The target was the antitoxin SocA-like Panacea domain-containing protein from Fusobacterium.

Target sequence: MTERLRGICSLIIRLKKNTSNLVLQKLLYFIQAASLHYLHQPAFTDDIEAWQYGPVVPEAYRAFKYHFEELKNSQEIEETEIRRIVEIIISGLKNKTAFDLVNLTHSYSSWKESWEIGPGMTISQEKIRECHNEIAGQKNGFIF

Starting minibinder, the first reference: YLEEFKETLKKLKQYEIPPSDVEEVINAVIAEYGGSLSEEELMKKIIESLKEKFVEVVENSPDPRGWYEP

The two are predicted to dock like this:
Amino acid sequence: MTERLRGICSLIIRLKKNTSNLVLQKLLYFIQAASLHYLHQPAFTDDIEAWQYGPVVPEAYRAFKYHFEELKNSQEIEETEIRRIVEIIISGLKNKTAFDLVNLTHSYSSWKESWEIGPGMTISQEKIRECHNEIAGQKNGFIF
Amino acid sequence: YLEEFKETLKKLKQYEIPPSDVEEVINAVIAEYGGSLSEEELMKKIIESLKEKFVEVVENSPDPRGWYEP
């Protein structure tokens, strides 16, 4: 688990009260997509995998499930640009339930294409970037 | 709200949430709130409770990666 991912997760847990592991994983996907789109760099380099209920970062999943207090109390990511993206994503999705986020990410070509190759397949940064550009170009697409 | 309810049920079926869990939530909400909420408010409460049940079932399931590991 990279220090960047750990720091992003710690920040999310503080800003999003009562977040679940399911919500955490969807927020991480959107944060990565936004960073790739707006900053032209990934927010974190840890893998995102296609799981049954959408994109999951396995390192963050395990940390939240098995080492939650250590994760919560970790040093938050300090980069101002990444912190702003995290805040914008949390605010933009505050009215979405975990159910809604699963539905949304299931509709994305990035998840669909990787899931069709095989359960647990890594969703490449390129697929994430391409999917986000596709959505941003849609008249009714979701844009951060 | 009727359209949202139908879509919620469709998604719960797609996600393989046990029909018995869905029925249990609907009946529990009706039993607790059916005498105190309008029909519209009751439907909204049912939808919200079903979405909460989805999260509960998913998060209490066996490790999703374990289901799909080779």

All structures and binding effects described here were predicted by computation, so experiments might show something different.

## Step 1: Position 8

After the substitution of threonine 8 to tyrosine, in the binder's first helix, the predicted affinity for the target was lower. Thr8 had only grazed the target's Phe99, and the tyrosine variant could not be placed reliably on the target. A large ring may have been hard to accommodate at this edge of the interface. The starting design remained the reference.

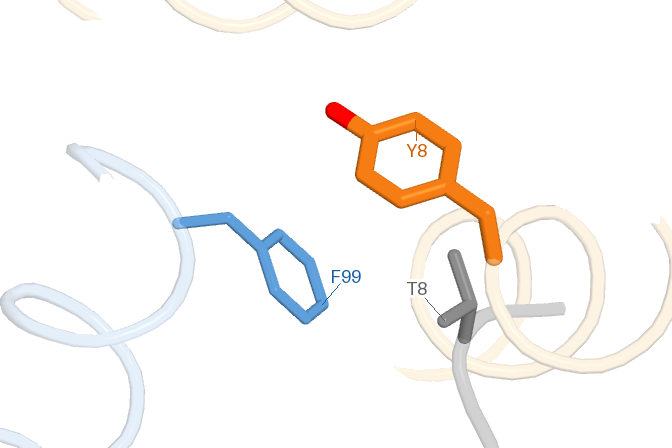
Threonine 8 to tyrosine beside target Phe99, with the old side chain in gray, the new one in orange and the target in blue. The close-ups each come from a single predicted structure, whose polar contacts are dashed; the discussion ignores those that don't recur across predictions.

## Step 2: Position 65

For the arginine 65 to proline variant, binding was expected to be weaker than that of the reference. Arg65, in the binder's fourth helix, had rested against the target's Trp51, whereas the variant had no well-defined binding mode. Proline removes the long side chain and also restricts the backbone, and either effect could have unsettled this helix. Arginine was kept.

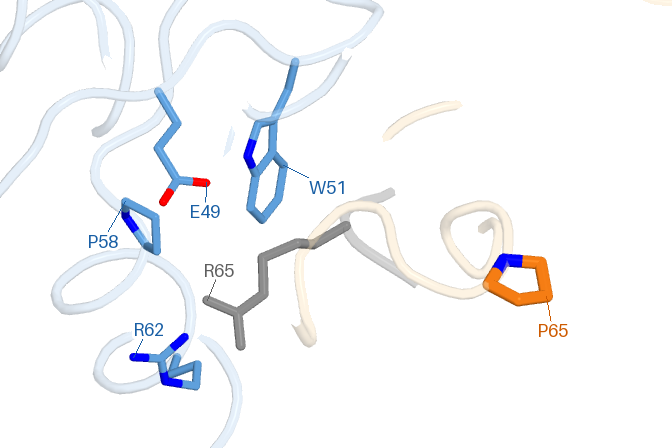
Arginine 65 to proline, overlaid on the reference complex near target Glu49, Trp51, Pro58 and Arg62.

## Step 3: Positions 12 and 68

The binder bearing leucine 12 to phenylalanine and tyrosine 68 to arginine was predicted to underperform the reference. Leu12 in its first helix had lightly brushed the target's Phe99, while Tyr68 in its fourth helix had made no consistent contact. The variant's placement was uncertain. Crowding by the larger ring at position 12 was one possible cause, but the two effects could not be separated, and the pair was set aside.

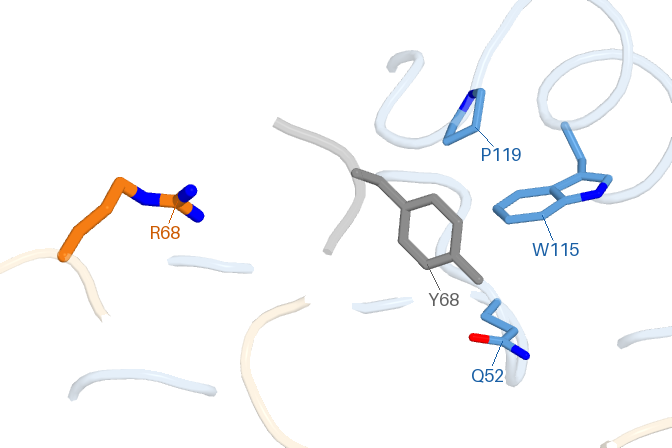
Tyrosine 68 to arginine, overlaid on the reference complex near target Gln52, Trp115 and Pro119.

## Step 4: Positions 59 and 64

Glutamate 59 to aspartate, together with proline 64 to glutamate, was computed to be strongly unfavorable for binding. From the binder's third helix, Glu59 had hydrogen-bonded to target Ser20 and the backbone of Leu22, and had also packed against that leucine. Pro64, in the fourth helix, had lain against target Trp51. No dependable complex emerged for the variant. The shorter aspartate may have failed to reach its partners, or a charged glutamate may have been a poor neighbor for the tryptophan ring. Neither was kept.

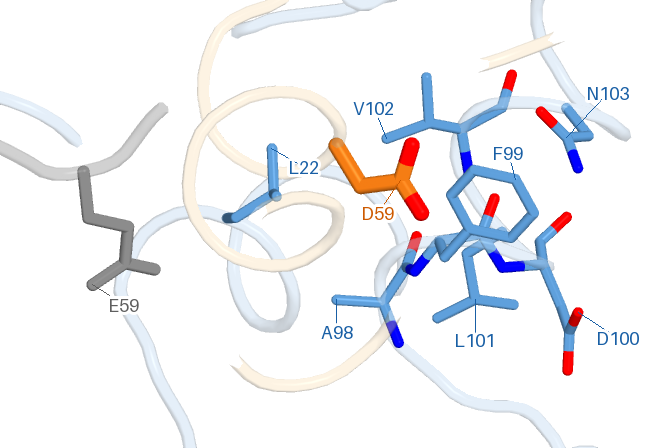
Glutamate 59 to aspartate, overlaid on the reference complex with target residues including Leu22, Ala98 and Phe99.

## Step 5: Positions 55 and 68

In predicted binding, the variant with valine 55 to glutamate and tyrosine 68 to arginine was greatly improved. Val55, in the binder's third helix, had scarcely reached target Leu22 and Ala98. Glu55 packed against target Ser20 and Ala98 and formed a hydrogen bond to the serine. The binder's Glu59 gave up its own hydrogen bond to that serine and now packed against it and target Asn21.

Arg68, like the tyrosine before it, had no stable partner at this stage. The contacts therefore suggested that the gain came from Glu55, long enough to bring a hydrogen-bond acceptor to the serine, although that substitution was never tested alone. Both were carried into the new reference.

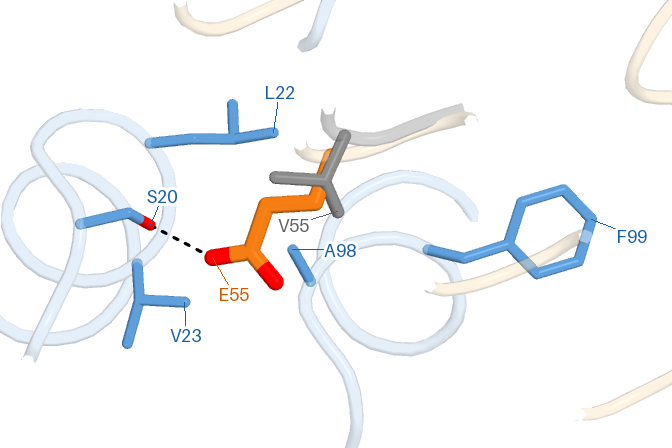
Valine 55 to glutamate among target Ser20, Leu22, Val23, Ala98 and Phe99.

## Step 6: Position 61

After the substitution of serine 61 to lysine, the modelled affinity was higher. Ser61, in the loop following the binder's third helix, had made only a glancing contact with target Lys65. Lys61 packed against target Tyr53 and hydrogen-bonded to it, and elsewhere the binder's Glu16 gained a hydrogen bond to target Gln52. The longer side chain probably helped by reaching an aromatic surface that serine could not. This variant became the reference.

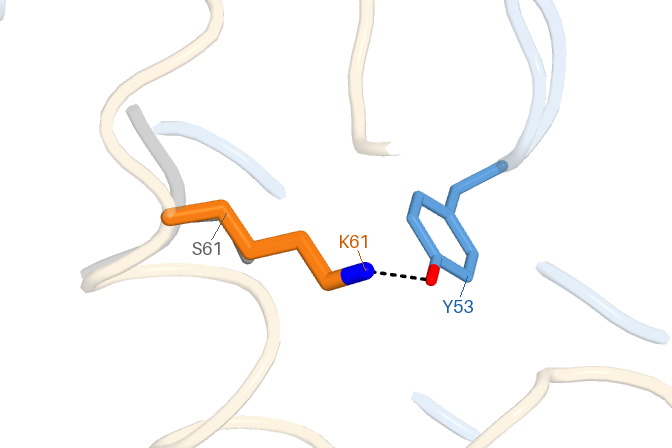
Serine 61 to lysine beside target Tyr53.

## Step 7: Positions 16 and 66

For the variant with glutamate 16 to lysine and glycine 66 to alanine, binding was expected to be stronger than that of the reference. At loop position 16, the binder lost its hydrogen bond to target Gln52. In the fourth helix, however, Ala66 formed a backbone hydrogen bond to that glutamine, which Gly66 had hardly touched. Alanine favors a helix more than glycine does and may have steadied this segment, though its contribution was not isolated.

Other contacts shifted too. The binder's Phe54 gained packing against target Leu22, and its Trp67 against target Asn21, while its Arg65 left target Trp51. Binder Lys61 exchanged its hydrogen bond to target Tyr53 for a backbone hydrogen bond to target Lys65. Both substitutions joined the reference.

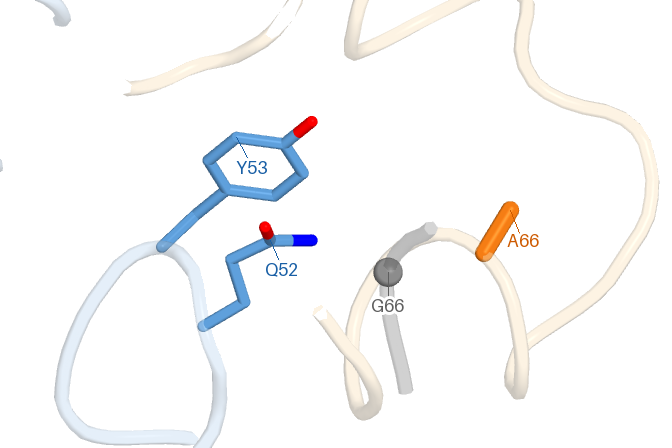
Glycine 66 to alanine beside target Gln52 and Tyr53.

## Step 8: Positions 54 and 58

The binder bearing phenylalanine 54 to valine and valine 58 to isoleucine fell far short of the reference in predicted binding. In its third helix, Phe54 had spanned target Leu22, Tyr53, Phe99 and Val102, with Val58 also covering the first two. The variant found no convincing position on the target. Removing the ring probably left a gap in this hydrophobic cluster, although the extra bulk at position 58 could also have interfered. The reference was retained.

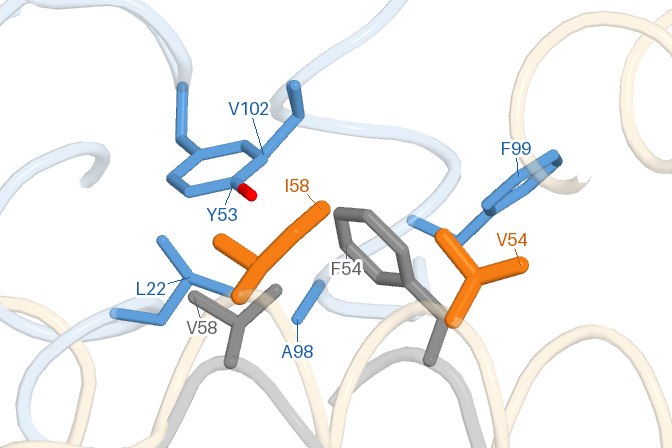
Phenylalanine 54 to valine and valine 58 to isoleucine, overlaid on the reference complex near target Leu22, Tyr53, Phe99 and Val102.

## Step 9: Positions 11 and 61

Lysine 11 to alanine, combined with lysine 61 to glutamate, was predicted to be highly unfavorable for binding. Lys11, in the binder's first helix, had lain against target Phe99 and Asn103, and its Lys61 had engaged target Tyr53 and Lys65. The variant's binding mode was unresolved. Alanine lacks the long hydrocarbon stem with which lysine packs, and a negative charge may have suited the tyrosine ring poorly. Either could have accounted for the loss, and both lysines stayed.

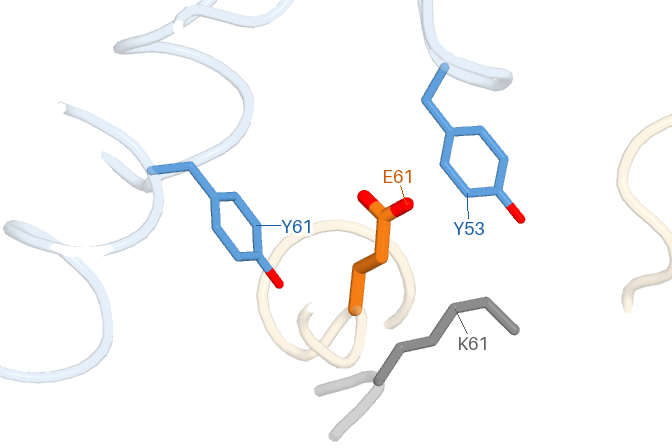
Lysine 61 to glutamate, overlaid on the reference complex near target Tyr53 and Tyr61.

## Step 10: Position 62

In modelled binding, the proline 62 to glutamine variant was severely impaired. The binder's Pro62 had only skimmed target Lys65 and Tyr66, whereas Gln62 packed against target Leu22, Trp51 and Tyr61. These new contacts came at a price: binder Lys61 lost its hold on target Tyr53 and Lys65, and binder Phe54 parted from target Leu22. The rigid proline had probably shaped the loop so that other residues could engage the target. It was retained.

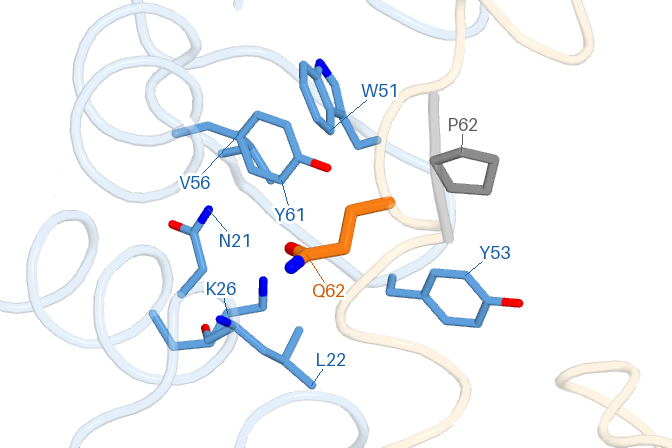
Proline 62 to glutamine near target Leu22, Trp51, Tyr53 and Tyr61, with the reference binder overlaid on the variant complex.

## Step 11: Positions 15 and 69

After the substitutions tyrosine 15 to phenylalanine and glutamate 69 to threonine, the predicted affinity was much lower. Tyr15, in the binder's first helix, had packed against target Tyr53, Phe99, Val102 and His106. It had also hydrogen-bonded to target Asn103 and His106 and made a backbone hydrogen bond to Tyr53. Glu69, in the binder's tail, had made a backbone hydrogen bond to target Gln52.

Neither replacement kept a lasting contact. Since phenylalanine differs from tyrosine only by a hydroxyl, that group may have anchored the ring, but the change in the tail could have shared the responsibility. The pair was discarded.

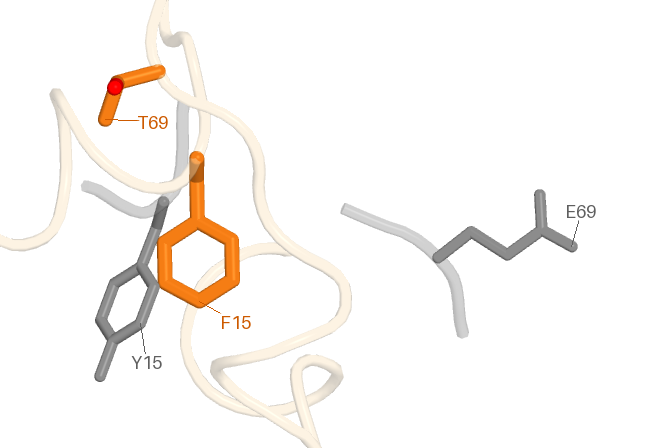
Tyrosine 15 to phenylalanine and glutamate 69 to threonine, with the reference binder overlaid on the variant complex and no target residue near enough to draw.

## Step 12: Positions 35 and 64

For the variant with glycine 35 to aspartate and proline 64 to glutamate, binding was expected to be far weaker than that of the reference. Gly35 lay in a binder loop with no regular target contact, while Pro64 had nestled against target Trp51 and Tyr61. As in step 4, a variant containing Glu64 could not be positioned with confidence. This suggested that the aromatic patch preferred proline to a carboxylate, although replacing glycine might also have strained the loop. The reference stood.

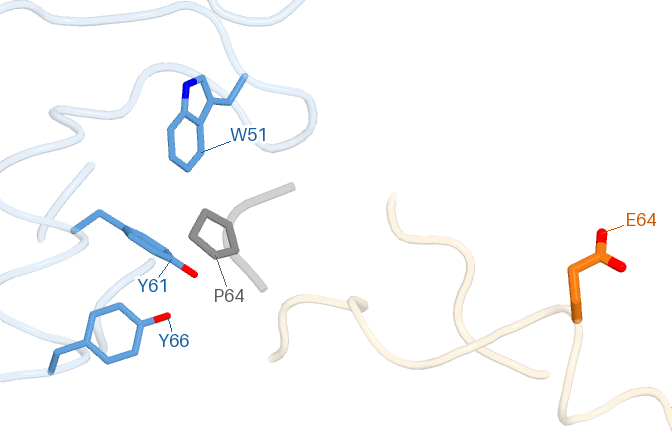
Proline 64 to glutamate, overlaid on the reference complex near target Trp51, Tyr61 and Tyr66.

## Step 13: Positions 11 and 59

The binder bearing lysine 11 to arginine and glutamate 59 to aspartate was predicted to underperform the reference by a wide margin. Its Lys11 had packed against target Phe99 and Asn103. Its Glu59 had lain against target Ser20 and Asn21 and hydrogen-bonded to the backbone of Asn21 and Leu22. Both substitutions preserved charge, yet no reliable complex resulted, so side-chain shape or length apparently mattered at one or both sites. Neither was adopted.

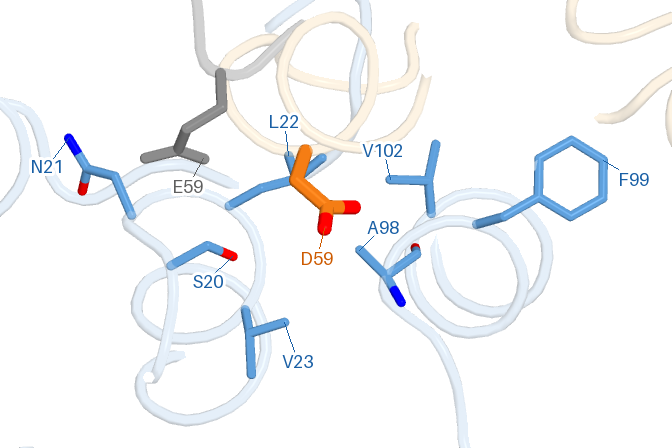
Glutamate 59 to aspartate, overlaid on the reference complex with target residues including Ser20, Asn21 and Leu22.

## Step 14: Positions 59 and 61

Glutamate 59 to asparagine, together with lysine 61 to leucine, had essentially no effect on computed binding. The binder's Asn59 preserved the hydrogen bonds to the backbone of target Asn21 and Leu22 and added one to Ser20, though the glutamate's packing was lost. Its Leu61 reproduced the lysine's packing against target Tyr53 and backbone hydrogen bond to Lys65.

Charge thus seemed dispensable at these positions, at least when both charges went together. Asparagine is also about as short as aspartate, so reach alone was unlikely to explain steps 4 and 13. The reference was left as it was.

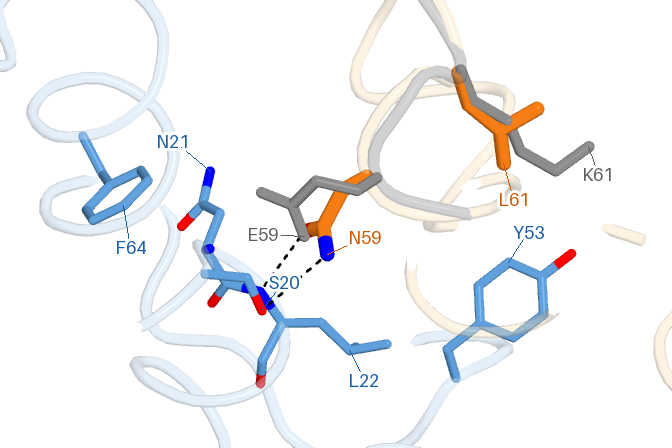
Glutamate 59 to asparagine and lysine 61 to leucine near target Ser20, Asn21, Leu22, Tyr53 and Phe64.

## Step 15: Positions 8 and 68

In predicted binding, the variant with threonine 8 to lysine and arginine 68 to lysine was greatly impaired. By this stage the reference's Thr8 packed against target Phe99, and its Arg68 lay against target Trp51 and Gly120 while pairing backbone to backbone with Gln52.

In the variant, Lys8 made no steady contact, and nearby Lys11 lost its packing against target Phe99 and Asn103. Binder Lys68 kept the arginine's packing and added target Pro119, but lost the backbone hydrogen bond. With contacts lost in both regions, neither substitution could be singled out, and both were dropped.

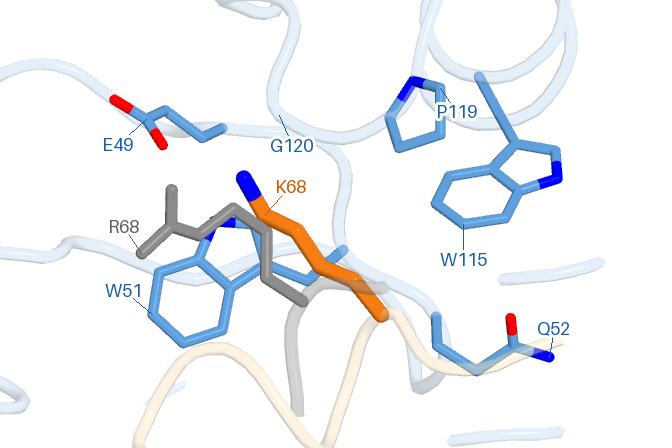
Arginine 68 to lysine among target Trp51, Gln52, Trp115, Pro119 and Gly120.

## Step 16: Positions 61 and 67

After the substitutions lysine 61 to asparagine and tryptophan 67 to lysine, the computed affinity was much lower. Trp67, in the binder's fourth helix, had fitted among target Asn21, Leu22, Trp51, Tyr53, Val56 and Tyr61, with its backbone hydrogen-bonded to that of Gln52. The variant had no clear bound arrangement. A slender, charged lysine was unlikely to replace the broad ring in this largely hydrophobic site, and Asn61 may also have weakened the binder's packing against target Tyr53. The pair was not kept.

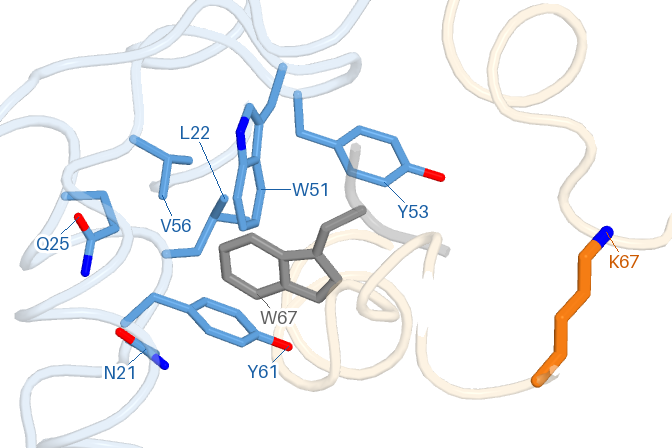
Tryptophan 67 to lysine, overlaid on the reference complex among target Asn21, Leu22, Trp51, Tyr53, Val56 and Tyr61.

## The resulting design and the target's preferences

The best design overall was the reference established in step 7, which was predicted to bind far better than the start. It carried glutamate 16 to lysine, valine 55 to glutamate, serine 61 to lysine, glycine 66 to alanine and tyrosine 68 to arginine.

Final sequence: YLEEFKETLKKLKQYKIPPSDVEEVINAVIAEYGGSLSEEELMKKIIESLKEKFEEVVENKPDPRAWREP

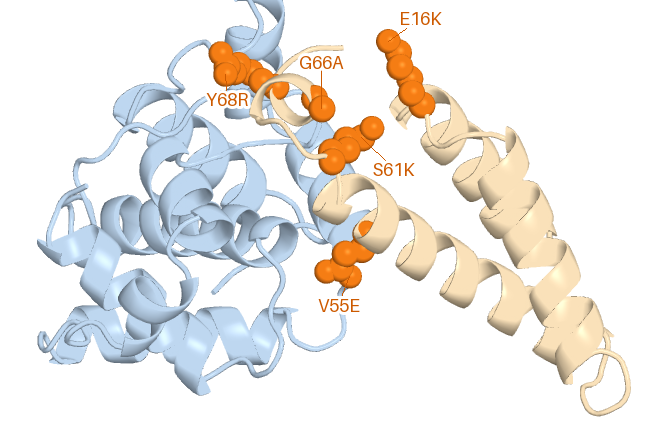
The whole final complex, with the target in pale blue, the binder in pale orange and the side chains that differ from the start as orange spheres.

The predictions favored a binder built around large aromatic side chains. Its Tyr15 combined packing with hydrogen bonds to target Asn103 and His106, its Phe54 worked with Val58 to cover target Leu22 and Tyr53, and its Trp67 filled the site beside target Trp51 and Tyr61. Binder Thr8, Lys11, Leu12 and Lys51 surrounded target Phe99, and Lys51, which was never varied, also formed a salt bridge with target Asp100.

Around this core, the predictions favored hydrogen-bond acceptors facing target Ser20 to Leu22: glutamate at binder position 55, and glutamate at 59 or, alongside Leu61, asparagine. Position 61 suited a side chain with enough hydrocarbon to pack against target Tyr53. Binder Ala66 through Glu69 held target Gln52 through backbone hydrogen bonds, and proline was preferred at positions 62 and 64.

The clearest changes to avoid, each tested alone, were glutamine at binder position 62, tyrosine at 8 and proline at 65. Less directly, predictions for paired substitutions argued against removing the rings at 54 and 67 or the hydroxyl at 15, against replacing Lys11, against lysines at 8 and 68 together, and against aspartate at 59 or glutamate at 61 or 64.